Designing a nanobody against a Gimesia Imm32 family immunity protein

Target, the Imm32 family immunity protein from Gimesia: MRVAYDGDNDEPKVQISGELEEYRDLGETLKVLGNSCDVEGFGEGDEFYPEVLRGLRLELTTTNSDTLLTIAICKQWLCLSGSTQAFVKLGQSLLNFFDEDVTNNAHLHLDYFEGNELLAPTTCHLILECA

Starting nanobody, numbered sequentially along its chain: QVQLAESGGGLVQAGGSLRLSCAASGRTSSLDNMGWFRQAPGKERDFVAGIYLDLGLTYYADSVKGRFTITRDNYKNTLYLQMDSLKPEDTAVYYCKGSSSGRVFSGTDVVWGQGTLVTVSS

Predicted complex (target, then binder):
């Protein structure tokens, strides 16, 4: 998967671009995440996402089961931090969206808005698209 | 036993805006996700936009990126599609879809509304 952003440090627009199988593998990993781990990214930036990140950093917290996911760029990683339950919910959403019927011309948003039941407030705007 | 009712279709000039509504009634707690599809004359029904009702995650066709926005009411019974910067190629019958399966693009365990016509004139 390629993980990149537009270079805006105040309101980053981040894109993950990957193959269907990569998203399905990520979904399965998130559903059984027992420890923090890194998912290394590969690829080059483009016109809209010139700043390539090292990949996706999954940080499992132990504060409580109600911890929402936080999304931030940290030291050249896209960092997702949250509870086991939050990662399970995200993982299931990936498996449900990126199935064999998905089209290559659709994308999933992980953007915060008030009343969201998965994401904590963030300035990051994250789009997941199938390459 | 879910019923979907679309409204808000009509005639609008290119560059204009419309807001579609889809009211869900019946056993709406059985729905996992809702969305919008459209069918232009002589074409297959195409995905437009949707939402996971409990999580609030949204998803869009690339053809409407930055122009269309999905929202919902506080009670998760009405889905809205705000359509801005409309183009003649957006002309279609727009259908609301509800799904009780977790799969977004599957045709099983779904309900459809009756459709609402959107016409965008040049």
């Amino acid at each position: 998967m390629r993980v990149a952003y537009d270079g805006d440090n105040d309101e980053p627009k981040v894109q993950i671009s990957g193959e269907l199988e990569e998203y399905r593998d990520l979904g399965e990993t998130l559903k059984v995440l027992g420890n923090s781990c890194d998912v290394e990214g590969f690829g080059e930036g483009d016109e809209f996402y010139p700043e390539v990140l090292r990949g996706l950093r999954l940080e499992l917290t132990t504060t409580n089961s109600d911890t929402l996911l936080t999304i931030a760029i940290c030291k050249q990683w896209l960092c997702l931090s949250g509870s086991t339950q939050a990662f399970v919910k995200l993982g299931q959403s990936l498996l449900n969206f990126f199935d064999e019927d998905v089209t290559n011309n659709a994308h999933l948003h992980l953007d915060y808005f008030e009343g969201n039941e998965l994401l904590a407030p963030t300035t990051c705007h994250l789009i997941l698209e199938c390459a | 036993q879910v019923q979907l009712a679309e409204s808000g279709g009509g005639l609008v000039q290119a560059g204009g805006s419309l807001r579609l509504s889809c009211a869900a009634s019946g056993r709406t707690s059985s729905l996992d996700n809702m969305g919008w599809f459209r069918q232009a004359p002589g074409k297959e029904r195409d995905f437009v936009a949707g939402i996971y009702l409990d999580l609030g995650l949204t998803y869009y066709a690339d053809s409407v990126k930055g122009r269309f926005t999905i929202t919902r009411d506080n009670y998760k019974n009405t889905l809205y599609l705000q359509m801005d910067s409309l183009k003649p190629e957006d002309t279609a019958v727009y259908y609301c879809k509800g799904s009780s399966s977790g799969r977004v693009f599957s045709g099983t365990d779904v309900v459809w509304g009756q459709g609402t016509l959107v016409t965008v004139s040049s």

All structures and effects on binding described here are computed predictions, and none has been tested by experiment.

1. Problem: The binder's Asp54, in CDR2, sits near the like-charged target Glu117, while its Arg103, in CDR3, forms salt bridges with target Asp99 and Glu100. What do Asp54Leu and Arg103Ile do together? Solution: The pair is predicted to be harmful, so the starting design remains the parent. Leu54 rests against target Glu117 and Ile103 against target Asn96 and Phe97, and several other contacts shift. Losing the salt bridges may cost more than removing the repulsion saves, though the two effects are not separated.

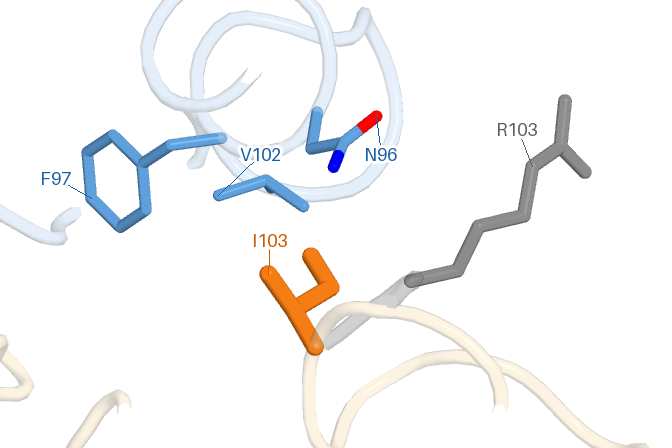
Arg103Ile near target Asn96, Phe97 and Val102, with the old binder laid onto the new pose, the old side chain gray, the new one orange and target residues blue. Only one of the repeated predictions is pictured each time, with dashes for its possible hydrogen bonds; the description keeps to bonds found in a majority of the models.

2. Problem: Arg103Lys keeps the binder's positive charge beside target Asp99 and Glu100. Can lysine stand in for arginine? Solution: The substitution is predicted to be harmful. Lys103 only grazes target Asn96 and Asp99, the salt bridges disappear, and the backbone of binder Gly102 loses its hydrogen bond to target Asn96. Arginine's longer reach and broad guanidinium group probably matter beyond its charge.

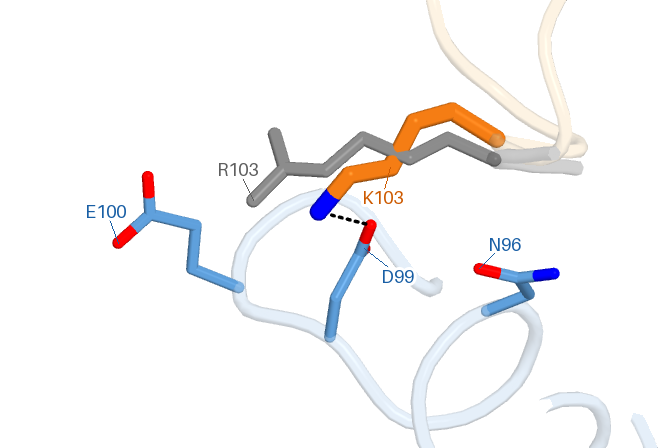
Arg103Lys beside target Asn96, Asp99 and Glu100.

3. Problem: Asp54Glu lengthens the binder's acid near target Glu117, and Phe105Tyr adds a hydroxyl to the CDR3 ring lying against target Phe97, Asp101 and Val102. How does the design respond? Solution: These substitutions are predicted to be very harmful. The binder has no reliable placement, so new contacts cannot be read. The hydroxyl may suit a largely nonpolar patch poorly, or the longer acid may add repulsion.

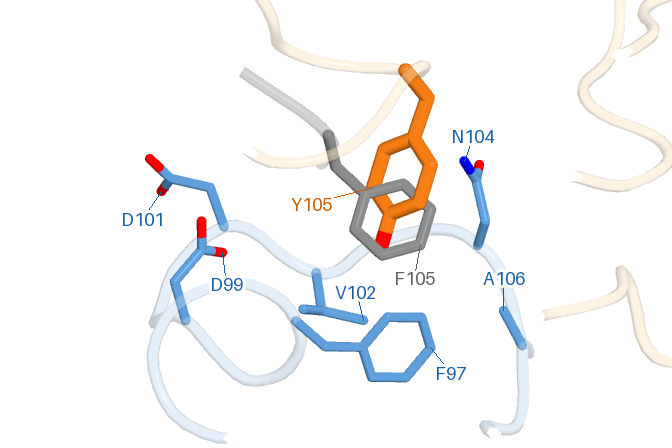
Phe105Tyr among target Phe97, Asp101 and Val102.

4. Problem: The binder's Gly56, in CDR2, lightly brushes target Phe113 and Asn116, and its Arg103 pairs with target Asp99 and Glu100. What follows from Gly56Asp with Arg103Gly? Solution: A strongly harmful effect is predicted, and the binding geometry becomes uncertain. Glycine cannot supply the salt bridges, and aspartate adds negative charge near an acidic surface, so either could be responsible.

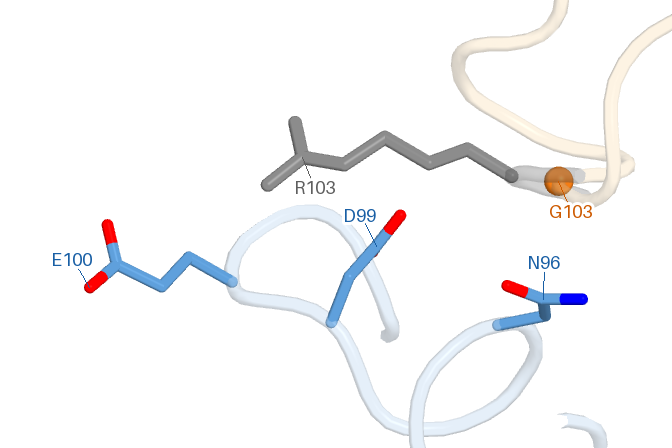
Arg103Gly with target Asn96, Asp99 and Glu100.

5. Problem: Asp54Asn neutralizes the binder's charge near target Glu117. In CDR3, Gly102Leu enlarges a residue whose backbone bonds to target Asn96, and Phe105Lys replaces the ring touching target Phe97, Asp101 and Val102. What is the net effect? Solution: The combination is predicted to be very harmful, with no dependable model of the complex. A charge placed against nonpolar residues is one plausible cause, but the three substitutions cannot be judged individually.

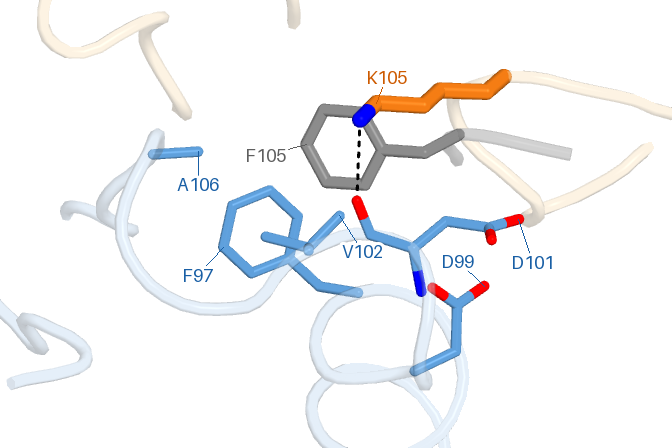
Phe105Lys near target Phe97, Asp99, Asp101 and Val102.

6. Problem: Arg103Phe puts a ring where the binder meets target Asp99 and Glu100, and Ser106Gly trims a CDR3 residue that scarcely reaches target Asp101. How does this compare with the parent? Solution: It is predicted to be severely harmful, and the binder's position is unresolved. Loss of the arginine's salt bridges would fit this result and the earlier ones at position 103, although a looser loop may contribute.

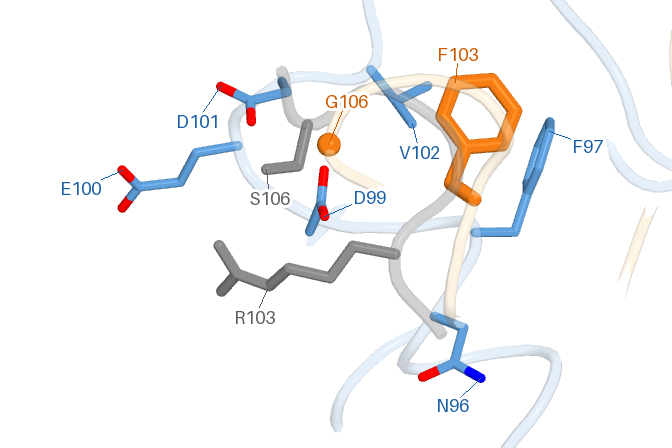
Arg103Phe and Ser106Gly with target Asn96, Phe97, Asp99, Glu100 and Asp101.

7. Problem: In CDR3, the binder's Ser101 has no stable target contact, while its Val104 shares a backbone hydrogen bond with target Asn96 and touches target Phe97. What happens with Ser101Thr and Val104Pro? Solution: The pair is predicted to be helpful, and both enter the parent. Thr101 still has no stable contact. Pro104 stays against target Phe97 but lacks the backbone bond, and binder Tyr52 loses its bond to target Ser93. The contacts do not explain the gain; proline may hold the loop in a suitable shape, though it is not tested alone.

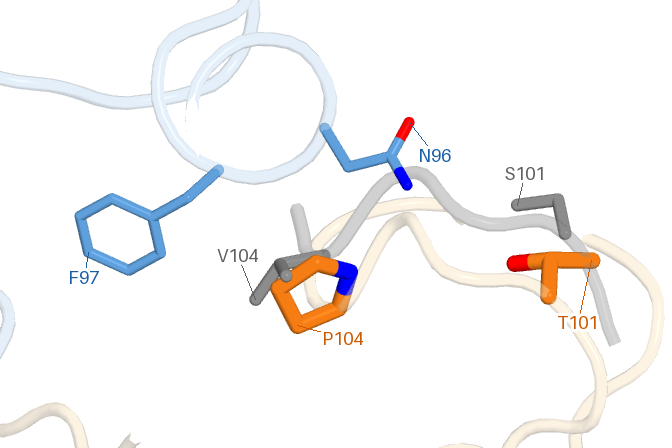
Val104Pro and Ser101Thr with target Asn96 and Phe97.

8. Problem: In CDR2, the binder's Tyr52 skims target Ser93, Asn96, Phe97 and Leu108. Its Leu57 lies against target Leu110 and Leu118, and its Tyr59 against target Phe97 and Leu108. What do Tyr52Met, Leu57Gln and Tyr59Met bring? Solution: Together they are predicted to be very harmful, leaving no trustworthy bound arrangement. Removing two rings and making the leucine polar probably spoils the fit to this hydrophobic surface.

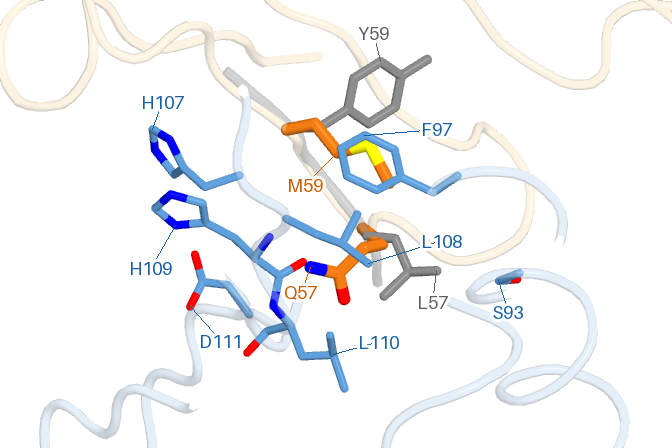
Leu57Gln and Tyr59Met near target Phe97, Leu108 and Leu110, with the variant laid onto the earlier design's pose.

9. Problem: The binder's Leu53 lies in CDR2 but makes no consistent contact with the target. Does Leu53Val matter? Solution: It is predicted to be helpful and is carried forward. Val53 makes no consistent contact either, but binder Tyr52 now leans on target Ser93 and regains the bond to its backbone. Target Ala106 meets binder Asp62 instead of binder Phe47. The benefit seems indirect, perhaps because the smaller, beta-branched valine settles CDR2.

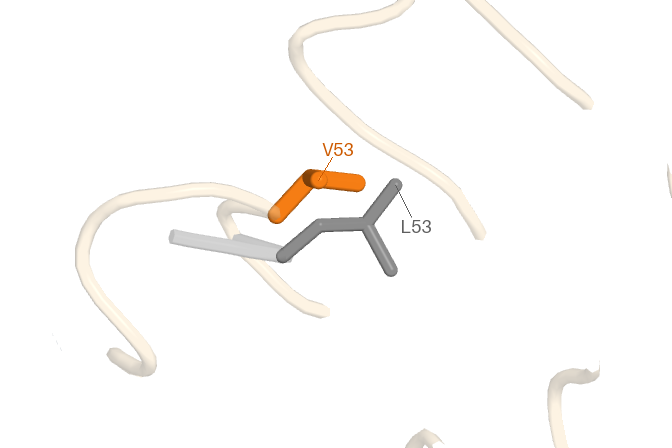
Leu53Val, with no target residue close enough to be drawn.

10. Problem: The binder's Thr58, in CDR2, shares a backbone hydrogen bond with target His109. Its Asp32, in CDR1, and Gly107, in CDR3, have no lasting target contacts. What comes of Asp32Gln, Thr58Tyr and Gly107Asp? Solution: The set is predicted to be helpful, and all three join the parent. Tyr58 keeps the backbone bond and adds packing against target Asp111 and Phe113, while Gln32 and Asp107 find no regular partners. The ring is the most visible explanation, but its contribution is not isolated.

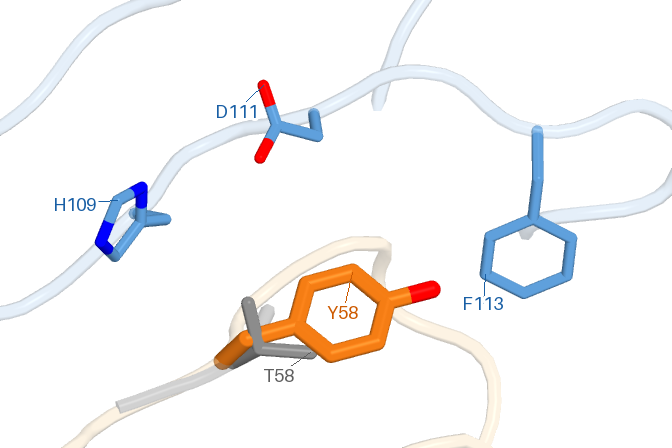
Thr58Tyr beside target His109, Asp111 and Phe113.

11. Problem: The parent's Asp54 now touches target Glu117 and shares a backbone bond with it. Its Tyr58 engages target His109, Asp111 and Phe113, and its Tyr59 covers target Phe97 and Leu108. How do Asp54Ser, Tyr58Phe and Tyr59Arg fare? Solution: They are predicted to be very harmful, and the complex cannot be modeled with confidence. Arginine on a hydrophobic patch is a reasonable suspect, although the other substitutions may share the blame.

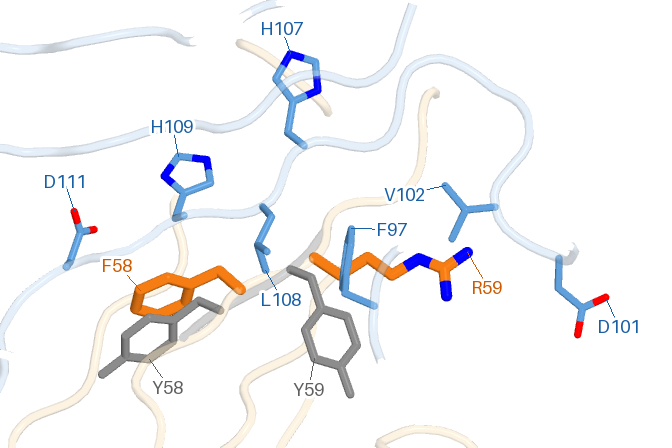
Tyr58Phe and Tyr59Arg with target Phe97, Leu108, His109 and Asp111.

12. Problem: Leu57Thr shortens the binder's side chain against target Leu110 and Leu118, while Tyr59Arg replaces its ring over target Phe97 and Leu108. What does this pairing do? Solution: It too is predicted to be strongly harmful, with no clear docking position. Both substitutions bring more polar groups to nonpolar partners, which suggests that this surface needs hydrophobic cover.

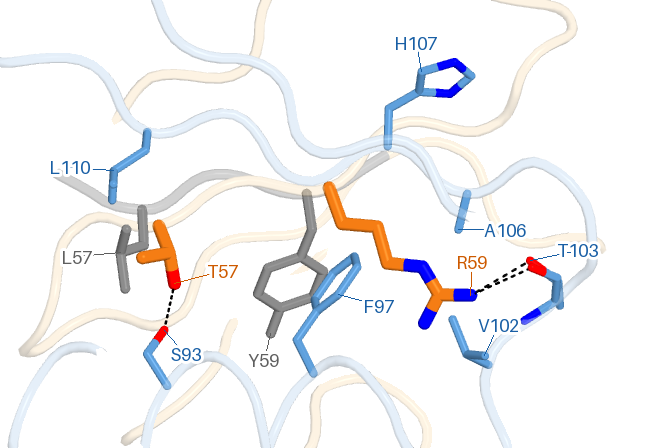
Tyr59Arg and Leu57Thr near target Phe97, His107 and Leu110.

13. Problem: The binder's Asp54 bonds through its backbone to target Glu117 and rests against it, with the two negative charges close together. What does Asp54Lys do? Solution: Reversing the charge is predicted to be harmful. Lys54 keeps the backbone bond and packing but forms no salt bridge, and binder Tyr52 loses its hydrogen bond to the backbone of target Phe97. Local loop geometry may count for more here than charge matching.

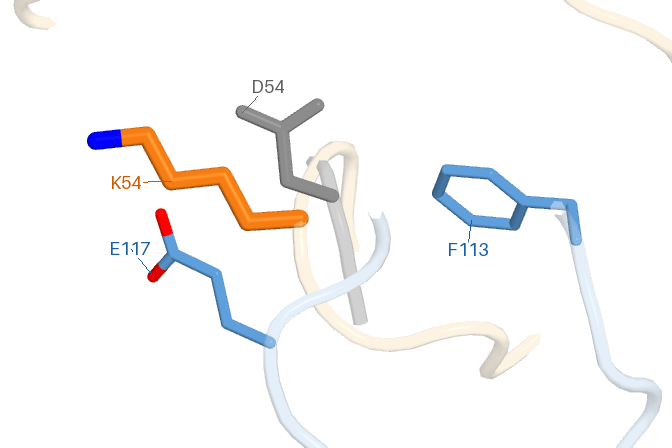
Asp54Lys with target Phe113 and Glu117.

14. Problem: Tyr58Thr removes the binder's ring from target Asp111 and Phe113, Pro104Val restores valine beside target Asn96 and Phe97, and Phe105Arg replaces the ring on target Phe97, Val102 and Thr103. Where does the balance fall? Solution: The trio is predicted to be very harmful. Arg105 forms a salt bridge with target Asp99, bonds to the backbone of target Phe97 and touches target Asp101 and Val102. However, Thr58 keeps only its backbone bond, Val104 touches only target Phe97, and the binder's framework Tyr60 loses its bonds and packing with target His107. These losses apparently outweigh the new polar contacts.

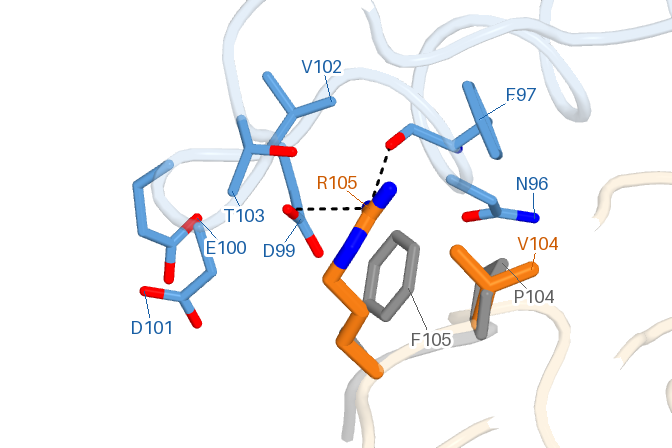
Phe105Arg and Pro104Val among target Asn96, Phe97, Asp99 and Val102.

15. Problem: The parent's Gly56 shares a backbone hydrogen bond with target Asp111. What happens when Gly56Ile gives it a side chain? Solution: This single substitution is predicted to be severely harmful. Ile56 contacts target Phe113 and Asn116, but the backbone bond is gone. Glycine probably permits a close approach or a backbone turn that larger residues resist, which would also fit the trial containing Gly56Asp.

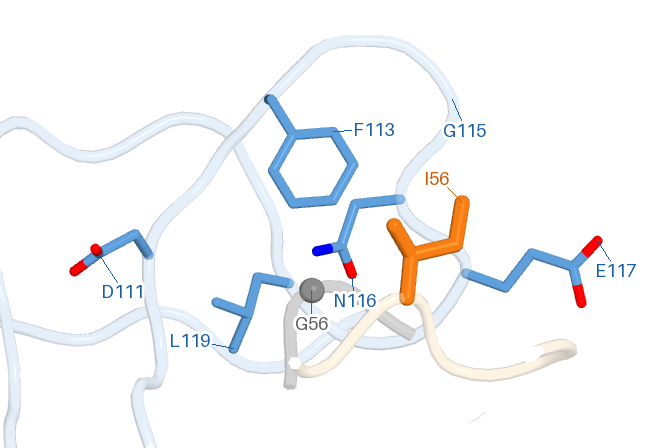
Gly56Ile near target Asp111, Phe113 and Asn116.

16. Problem: The backbone of binder Gly102 bonds to target Asn96, and binder Pro104 sits against target Asn96 and Phe97. What is the effect of Gly102Leu with Pro104Leu? Solution: The pair is predicted to be very harmful, and no reliable contacts can be assigned. Glycine and proline both have unusual backbone preferences, so replacing them may reshape CDR3.

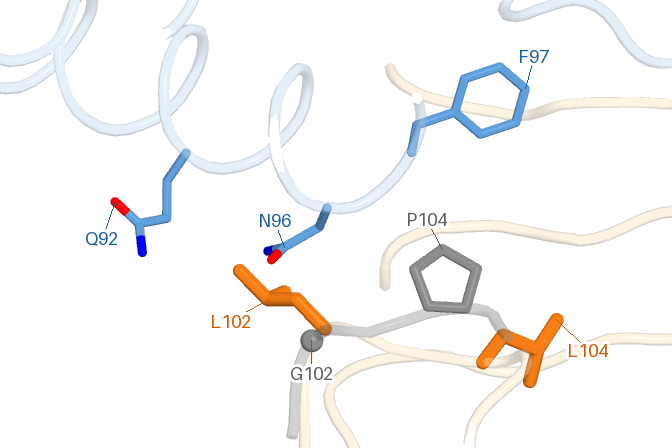
Gly102Leu and Pro104Leu with target Gln92, Asn96 and Phe97.

The best design is the parent produced by trial 10, which is predicted to be far better than the start. It carries Asp32Gln, Leu53Val, Thr58Tyr, Ser101Thr, Val104Pro and Gly107Asp.

Final sequence: QVQLAESGGGLVQAGGSLRLSCAASGRTSSLQNMGWFRQAPGKERDFVAGIYVDLGLYYYADSVKGRFTITRDNYKNTLYLQMDSLKPEDTAVYYCKGSSTGRPFSDTDVVWGQGTLVTVSS

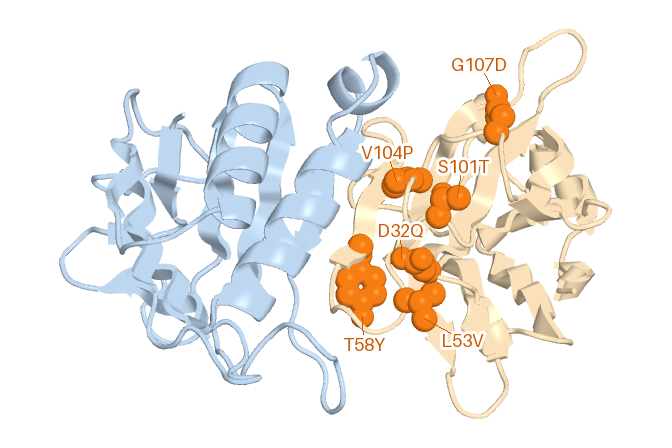
The whole final complex, with the target pale blue, the binder pale orange and the side chains that differ from the start as orange spheres.

What, then, does this target want? The predictions favor a binder whose CDR2 and adjoining framework pair with the target's backbone: binder Asp54, Gly56, Tyr58, Tyr60 and Asp62 bond to target Glu117, Asp111, His109, His107 and Asn105, respectively. Along this stretch they favor glycine at 56, a hydrophobic leucine at 57 against target Leu110 and Leu118, and tyrosines at 52, 58 and 59, with valine at 53 in support. The evidence for the leucine and tyrosines comes from combined substitutions.

In CDR3, the predictions favor Gly102 and Pro104 beside target Asn96, arginine at 103 to reach target Asp99, and phenylalanine at 105 over target Phe97 and Val102, though only the arginine is tested alone. They argue against bulk at binder position 56, lysine at 54 or 103, and combinations that put more polar or charged side chains at 57, 59 or 105. New side-chain contacts are not expected to pay when they cost the backbone bonds along target His107 to Asp111.